Substitutions in a nanobody against a DnaA C-terminal domain-containing protein

A phenylalanine on a target helix, just after a pair of aspartates, was the most distinctive residue of the site: both the framework and the loops of the starting nanobody rested on it. The target was the chromosomal replication initiator DnaA C-terminal domain-containing protein, possibly represented here by a single domain. All structures and outcomes were computed, and no binding measurement contributed.

Target sequence: MELEYLIKKVNKHFNCDITQNSRERELVMARAVYFWLAKYTSKKSMKKIGAAVGRDHASVVYALSNLDNWIKWDDFFRVDFETLKMIVLSSYETEKITAESLLYKYNNLVIENDVLKKQLKKYQK

Starting nanobody: DVQLVESGGGLVHPGGSLRLSCAASGRTSSTAAMGWFRQAPGKDREFVAAIRLSYGLTYYADSVQGRFTISRDNDKNSVYLQMNSLKPEDTAVYYCAAKEKGLGLRDAERYDYWGRGTQVTVSS

A model of the two together, with the target as the first chain:
């Protein structure tokens, strides 16, 4: 999953810009949602995940380590997190299945082409 | 700035229903959420319900869950509060509010714009 896509989704949901250089509580919590989604759906390091929003590795670790407590103590934020998780993971699963379907079709066409070429070669004599 | 105008308040018997409306105008594109608060005589203003403008996600105070429904009309920048099974304790002035940032939906101090309020009275 592309980090830019995740940034856009979090920004839209919270009407904010998580790339801003700010330690305001609302931005810290919104960035934590992005960090979790990026960690779960990308294969990028925490350093790269943090850099995409102008934050270092320590900031990513801090936010992720506090996320469970924030969703435990704030039921509205928990709803926000679970909703964004559902939206992103649904898209992630659908995108993955679609790509696998296309690869399957491509491989079948390659095999069919090879078979047809061999059949045609039998009659070209 | 955003301007908010409430309507639809009134007097109703217990068990009755009312529908409140809040019309928003001005720079409404800068808001993340809109909500309803209420204030009974001698009490602090309390959170009732909120809706996010991005995905339409709704949030309710425990005291109104299952009885009140917040909704929105994207074309008219309006938010509604359908209040069913009304009780005397629902009697209050109801205020529409809007906030630019998307966290702290329960916290009145975090809402940036407020309407003037509409009275709801639930009485025998």
């Amino acid at each position: 999953m592309e980090l830019e896509y995740l940034i856009k989704k979090v920004n839209k949901h919270f009407n904010c810009d998580i790339t801003q250089n700010s330690r305001e509580r609302e931005l810290v919590m919104a960035r934590a949602v992005y960090f979790w989604l990026a960690k779960y759906t990308s294969k990028k390091s925490m350093k790269k995940i943090g850099a995409a929003v102008g934050r270092d590795h320590a900031s990513v670790v801090y936010a992720l380590s506090n996320l469970d407590n924030w969703i435990k103590w704030d039921d509205f934020f928990r709803v926000d997190f679970e909703t964004l998780k559902m939206i992103v993971l649904s898209s992630y699963e659908t995108e993955k299945i679609t790509a696998e379907s296309l690869l399957y079709k491509y491989n079948n066409l390659v095999i069919e082409n090879d078979v047809l070429k061999k059949q045609l070669k039998k009659y070209q004599k | 700035d955003v301007q908010l105008v409430e309507s639809g308040g009134g007097l109703v018997h217990p068990g009755g229903s009312l529908r409140l409306s809040c019309a928003a105008s001005g720079r409404t594109s800068s808001t993340a959420a809109m909500g309803w608060f209420r204030q009974a005589p001698g009490k602090d203003r309390e959170f009732v319900a909120a809706i996010r403008l991005s995905y339409g996600l709704t949030y309710y105070a425990d005291s109104v869950q299952g009885r009140f429904t917040i909704s929105r009309d994207n074309d008219k920048n309006s938010v509604y509060l359908q209040m069913n099974s009304l009780k005397p304790e629902d009697t209050a002035v109801y205020y529409c509010a809007a906030k630019e940032k998307g966290l702290g939906l329960r916290d009145a101090e975090r809402y940036d714009y407020w309407g003037r309020g509409t009275q709801v009275t639930v009485s025998s």

Residues were numbered sequentially along each chain, without an antibody numbering scheme. Every substitution was in the binder, and every design was made from and compared with the best one so far, called the reference. Initially, the binder's CDR1 lay against target Asn15, CDR2 ran from target His13 to the helix bearing Val79, Asp80 and Thr83, and CDR3 reached from target Phe14 and Glu26 to Phe76.

Design 1. Tyrosine was put in place of Arg106 in CDR3, which had formed a salt bridge with target Asp75 and packed on Phe76. The modelled interface deteriorated, and no reliable binding arrangement emerged. Tyrosine could in principle lie against a phenyl ring, but it has no positive charge to offer the aspartate, which was the likely problem.

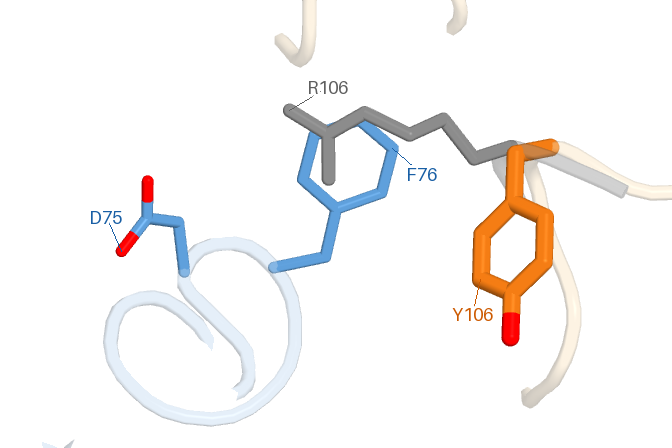
Tyrosine in place of binder Arg106 near target Asp75 and Phe76, with the old side chain gray, the new one orange and target residues blue. In every panel, a dashed line is a polar contact in that particular model; the description keeps to bonds found in a majority of the models.

Design 2. Asparagine took the place of Ala32 in CDR1, and leucine that of Tyr55 in CDR2. The alanine had rested on target Asn15, and the tyrosine on His13 and Ile87. The modelled interface improved greatly, making this design the reference. Asn32 still lay on target Asn15, and its amide allowed a hydrogen bond to the His13 backbone, while Leu55 only grazed Thr83 and Ile87. The binder also shifted: its Arg106 gained a salt bridge to target Asp74 and its Arg110 one to Glu24, although its Asp107 approached the similarly charged Glu26 and its Arg52 stopped hydrogen bonding to His13. Either substitution, or both, could have driven the gain.

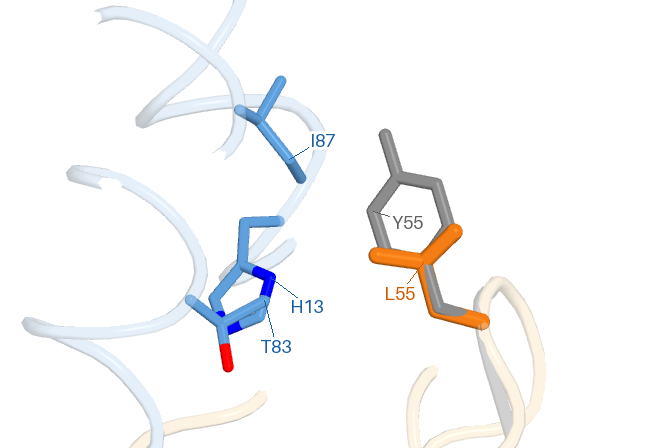
Leucine in place of binder Tyr55 near target His13, Thr83 and Ile87, with the old binder laid onto the new pose.

Design 3. Leucine was placed at CDR3 position 102, where glycine had made a backbone-to-backbone hydrogen bond with target Phe14. A large deterioration of the modelled interface followed, and the binder's position became uncertain. The loop, as it then stood, may have lacked room for a side chain so close to the target.

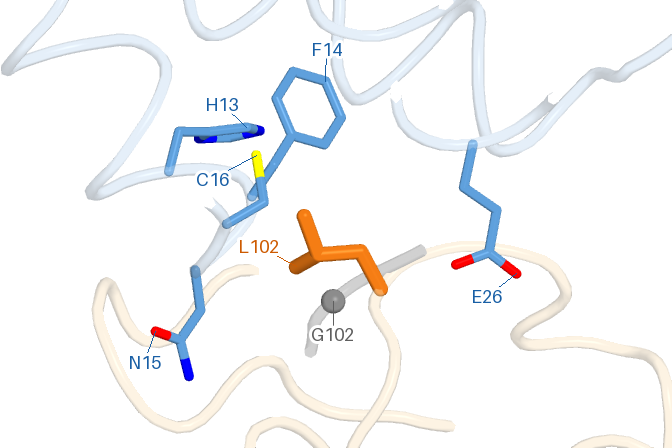
Leucine in place of binder Gly102 near target Phe14, Asn15, Cys16 and Glu26.

Design 4. This design had histidine in place of Leu57 in CDR2 and asparagine in place of Lys101 in CDR3. The leucine had packed on target Thr83, and the lysine had brushed Phe14 and Asn15. The modelled interface deteriorated sharply. Yet His57 both packed on and hydrogen bonded to target Thr83, Asn101 lay on Asn15, and binder Leu103 gained contact with Phe77. These contacts did not explain the loss.

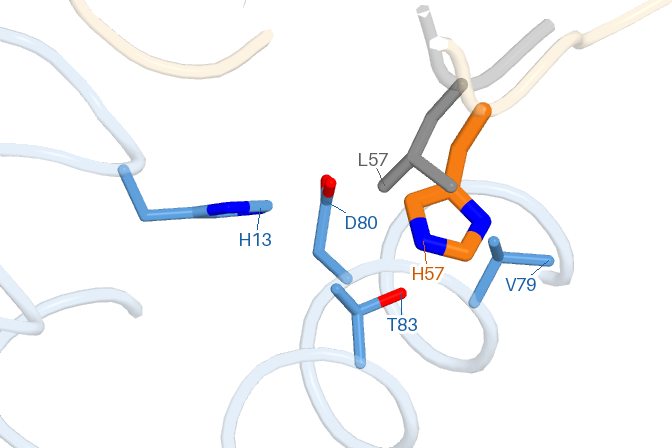
Histidine in place of binder Leu57 near target Val79, Asp80 and Thr83.

Design 5. The same positions received glutamine in place of Leu57, the neighbor of target Thr83, and methionine in place of Lys101, which had skimmed Phe14 and Asn15. Together they made the modelled interface deteriorate. Gln57 packed on target Val79 and Thr83, Met101 sat loosely by Phe14, Asn15, Cys16 and Glu24, and binder Leu55 settled on Ile87. As in design 4, position 57 became more polar and position 101 lost its charge near an acidic surface; either might have been costly.

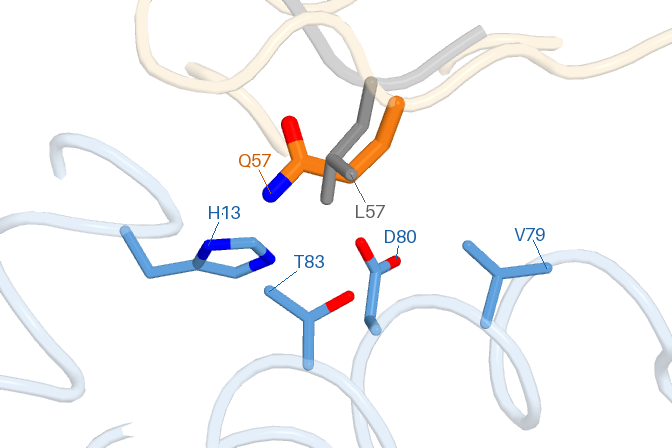
Glutamine in place of binder Leu57 near target Val79, Asp80 and Thr83.

Design 6. Histidine was introduced in place of Lys101 and glutamate in place of Arg106. The lysine had been in light contact with target Phe14 and Asn15, whereas the arginine had paired with Asp74 and Asp75 and lain on Phe76. The modelled interface deteriorated severely, leaving no dependable placement. Repulsion between glutamate and the target aspartates was a plausible cause, consistent with design 1, though His101 may have contributed.

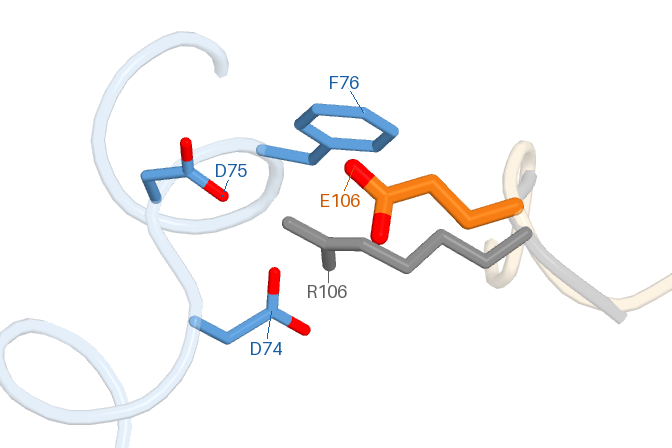
Glutamate in place of binder Arg106 near target Asp74, Asp75 and Phe76, with the variant laid onto the earlier design's pose.

Design 7. Tyrosine was returned in place of Leu55, which had only just reached target Thr83 and Ile87. With this reversion, the modelled interface deteriorated, even though the ring again packed on target His13 and Ile87. Leucine therefore accounted for some of the gain in design 2, at least alongside Asn32. Its smaller size may have let the rest of the binder sit better.

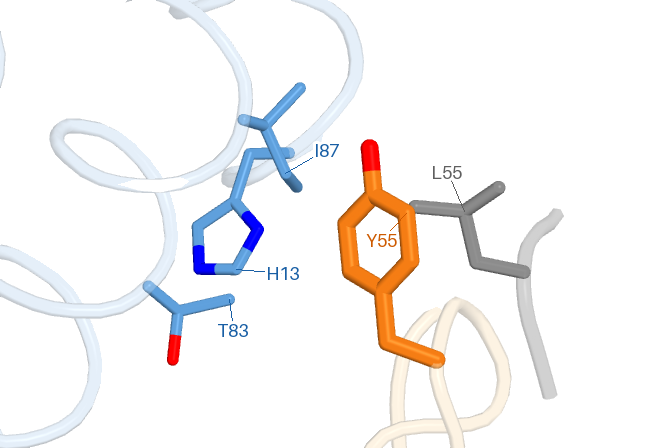
Tyrosine in place of binder Leu55 near target His13, Thr83 and Ile87.

Design 8. Threonine alone was put in place of Leu57, which had rested on target Thr83. The result was a deterioration of the modelled interface. Thr57 scarcely reached target Val79 and Thr83. Binder Arg52 regained a hydrogen bond to His13 and binder Asp107 left Glu26, but the salt bridges to target Asp74 and Glu24 disappeared. The shorter side chain probably supported this particular pose less well.

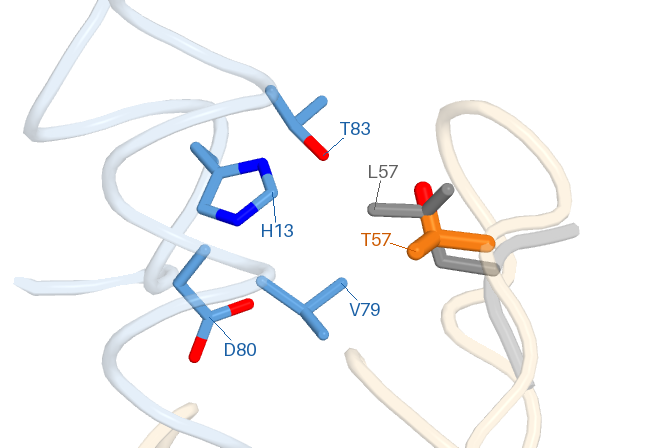
Threonine in place of binder Leu57 near target Val79, Asp80 and Thr83.

Design 9. Arginine went in place of Leu105, a CDR3 residue that had packed on target Phe76. The modelled interface deteriorated markedly, and the complex could not be predicted with confidence. Acidic target residues were nearby, but this version of the loop apparently could not exploit them enough to offset losing a nonpolar partner for the ring.

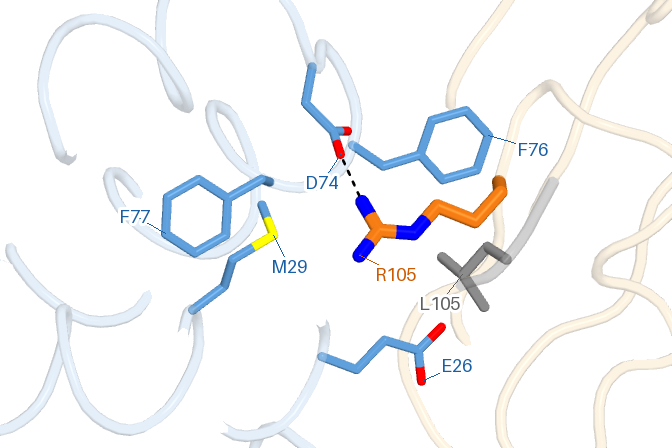
Arginine in place of binder Leu105 near target Glu26, Asp74 and Phe76.

Design 10. Serine in place of Arg52 in CDR2 was combined with isoleucine in place of Leu103 in CDR3. Both old residues had packed on target Phe14; the arginine had also paired with Asp80, and the leucine had touched Glu26. The modelled interface deteriorated greatly, with no settled pose. Serine could not supply the salt bridge, and isoleucine, which branches nearer the backbone, may have fitted poorly, but the effects were not separated.

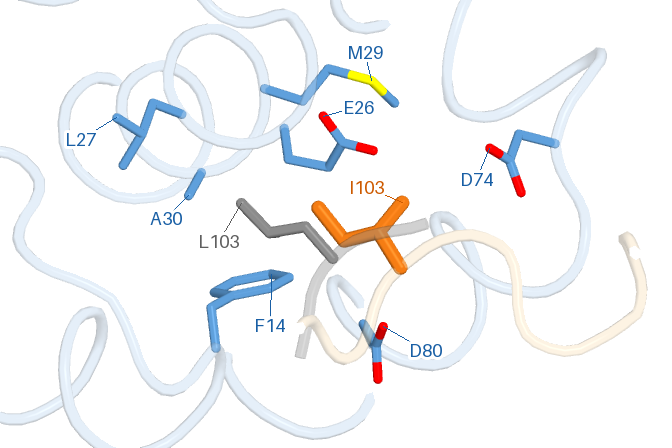
Isoleucine in place of binder Leu103 near target Phe14, Glu26, Met29 and Ala30.

Design 11. Isoleucine was put in place of Gly104 in CDR3, which had made only slight contact with target Glu26. Here the modelled interface improved, and the design became the reference, carrying Asn32, Leu55 and Ile104. The isoleucine packed on target Arg25 and Glu26, and its backbone hydrogen bonded to Glu26. Binder Asn32 moved its hydrogen bond from the target's His13 backbone to that of Phe14, binder Ser54 bonded to His13, and binder Asp107 no longer sat close to Glu26. Added packing and a less flexible loop were both plausible benefits.

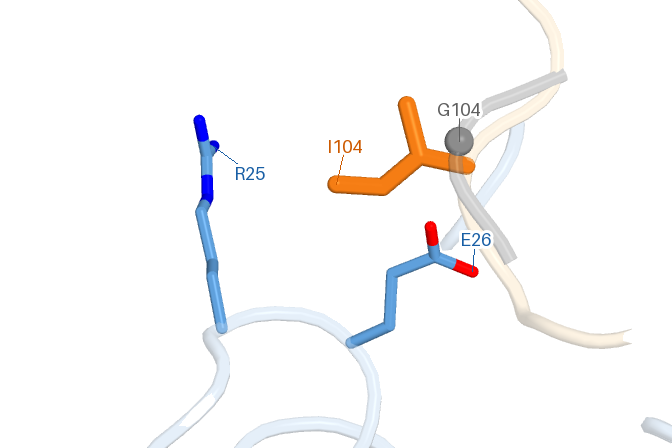
Isoleucine in place of binder Gly104 near target Arg25 and Glu26.

Design 12. Leucine in place of Gly102 was tested with Ile104 now present; the glycine had kept its backbone hydrogen bond to target Phe14. Once more the modelled interface deteriorated steeply, and no convincing pose was found. Ile104 by itself evidently did not prepare the loop for this side chain.

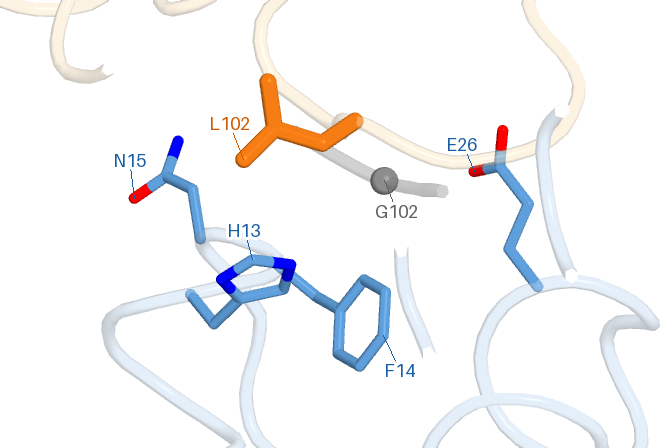
Leucine in place of binder Gly102 near target His13, Phe14, Asn15 and Glu26.

Design 13. Leucine in place of Gly102 was paired with arginine in place of Leu105. The glycine had bonded to the target's Phe14 backbone, and the leucine had lain on Phe76. The modelled interface improved, and both substitutions entered the reference. Leu102 preserved the backbone bond and packed on target Cys16, Glu26 and Leu27, while Arg105 formed salt bridges with Glu26 and Asp74. Binder Asn32 returned from target Phe14 to the His13 backbone, and binder Arg52 hydrogen bonded to His13 as Ser54 let go. Binder Ile104 now lay on target Phe76, suggesting that the loop had rearranged, with isoleucine taking over the old role of Leu105. That could explain why individually harmful substitutions helped together, although Arg105 alone was never tested beside Ile104.

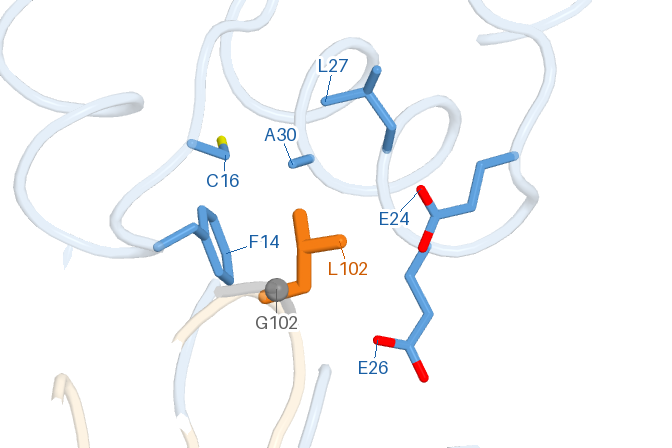
Leucine in place of binder Gly102 near target Phe14, Cys16, Glu26 and Leu27.

Design 14. Aspartate was put in place of Ser30 in CDR1, whose backbone had hydrogen bonded to target Asn15. The modelled interface was essentially unchanged, and the reference kept its serine. Asp30 made the same bond, as expected for a contact that did not use the side chain.

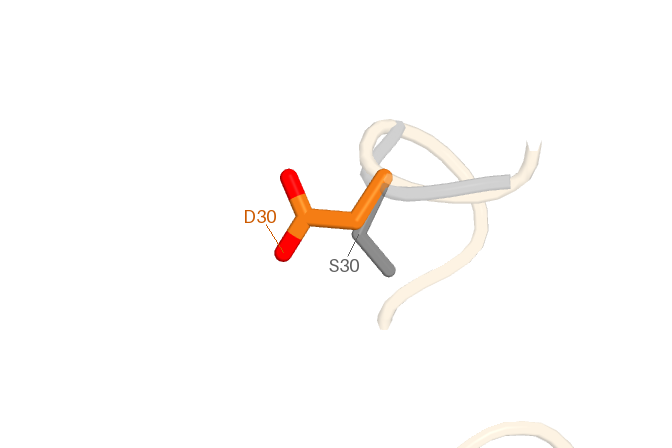
Aspartate in place of binder Ser30, with no target residue close enough to be drawn.

Design 15. This design carried leucine in place of Arg52 and lysine in place of Arg106. Arg52 had packed on target His13, hydrogen bonded to its ring and backbone, and paired with Asp80; Arg106 had engaged Asp75 and Phe76. The modelled interface deteriorated heavily, and the binding arrangement was left undefined. Leucine could make none of the polar contacts, while lysine kept the charge but lacked arginine's flat guanidinium group. Either deficit could have mattered.

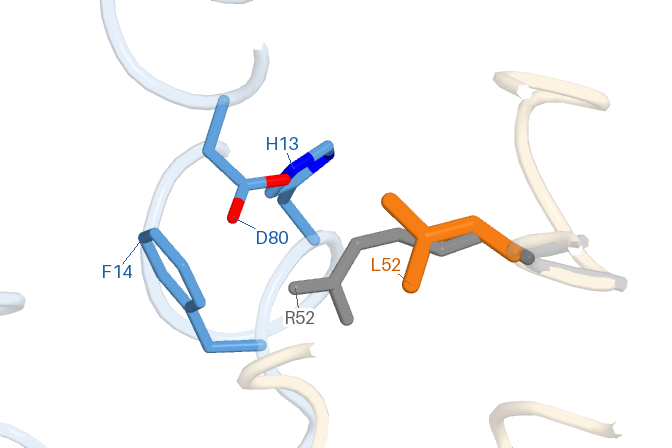
Leucine in place of binder Arg52 near target His13, Phe14 and Asp80, with the variant laid onto the earlier design's pose.

Design 16. Threonine was put in place of Leu57, by now packed on target Val79 and Thr83, and glutamate in place of Asp107, a CDR3 residue without steady target contact. The modelled interface stayed about level, so neither was retained. Thr57 lightly touched target His13, Val79 and Thr83, Glu107 found no lasting partner, and binder Leu55 packed on Ile87. The contrast with design 8 suggested that the remodelled CDR3, or the accompanying glutamate, made Leu57 less necessary.

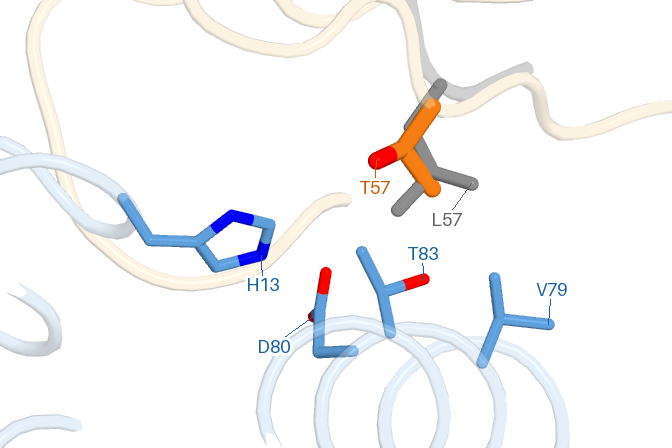
Threonine in place of binder Leu57 near target His13, Val79 and Thr83.

Design 17. Histidine in place of Tyr59 in CDR2 accompanied leucine in place of Arg105. The tyrosine had packed on target Phe76, Val79 and Asp80 and hydrogen bonded to Asp80; the arginine had bridged Glu26 and Asp74. The modelled interface deteriorated substantially, and no trustworthy pose remained. The reversion recreated the CDR3 of design 12 and might have sufficed to cause this, leaving the cost of the shorter histidine unknown.

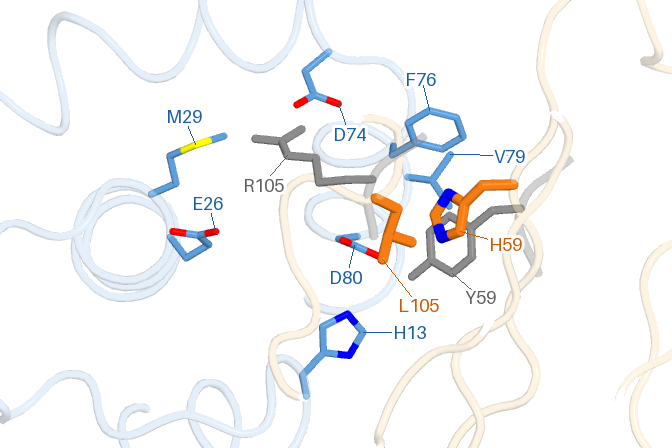
Histidine in place of binder Tyr59 and leucine in place of binder Arg105, near target Glu26, Asp74, Phe76, Val79 and Asp80.

Design 13 was the best overall, differing from the start by Asn32, Leu55, Leu102, Ile104 and Arg105. Its interface was confidently predicted and greatly improved over the starting model, although binder Asp62 lay near the like charge of target Asp75.

Final nanobody: DVQLVESGGGLVHPGGSLRLSCAASGRTSSTNAMGWFRQAPGKDREFVAAIRLSLGLTYYADSVQGRFTISRDNDKNSVYLQMNSLKPEDTAVYYCAAKEKLLIRRDAERYDYWGRGTQVTVSS

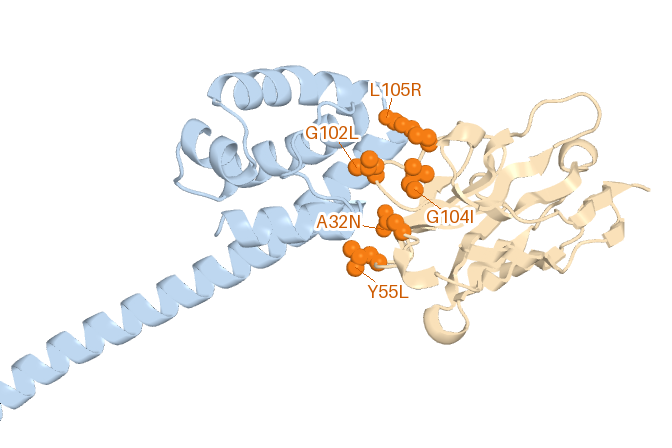
The whole final complex, with the target pale blue, the binder pale orange and side chains that differ from the start shown as orange spheres.

The predictions favored a binder that surrounded target Phe76 with nonpolar surface and met the nearby acids with arginines. Binder Phe47, Tyr59, Ile104 and Arg106 covered the ring. Binder Arg52 paired with target Asp80, Arg106 with Asp75, Arg105 with Glu26 and Asp74, and Arg110 with Glu26. Every design that removed Arg52 or Arg106 fared worse, although only tyrosine at 106 was tested alone.

Along target residues 13 to 15, the models favored hydrogen bonding, from the side chains of binder Asn32 and Arg52 and the backbone at positions 30, 100 and 102. Binder Leu102 and Leu103 supplied nonpolar packing around target Phe14, Glu26, Leu27 and Met29, but Leu102 helped only in the company of Ile104 and Arg105, so these were best treated as a set. Leucine was preferred at binder position 55 and was never bettered at 57, while position 30 tolerated an acid. The predictions argued against tyrosine at 55, loss of the positive charge at 106, and leucine at 102 without the matching loop changes.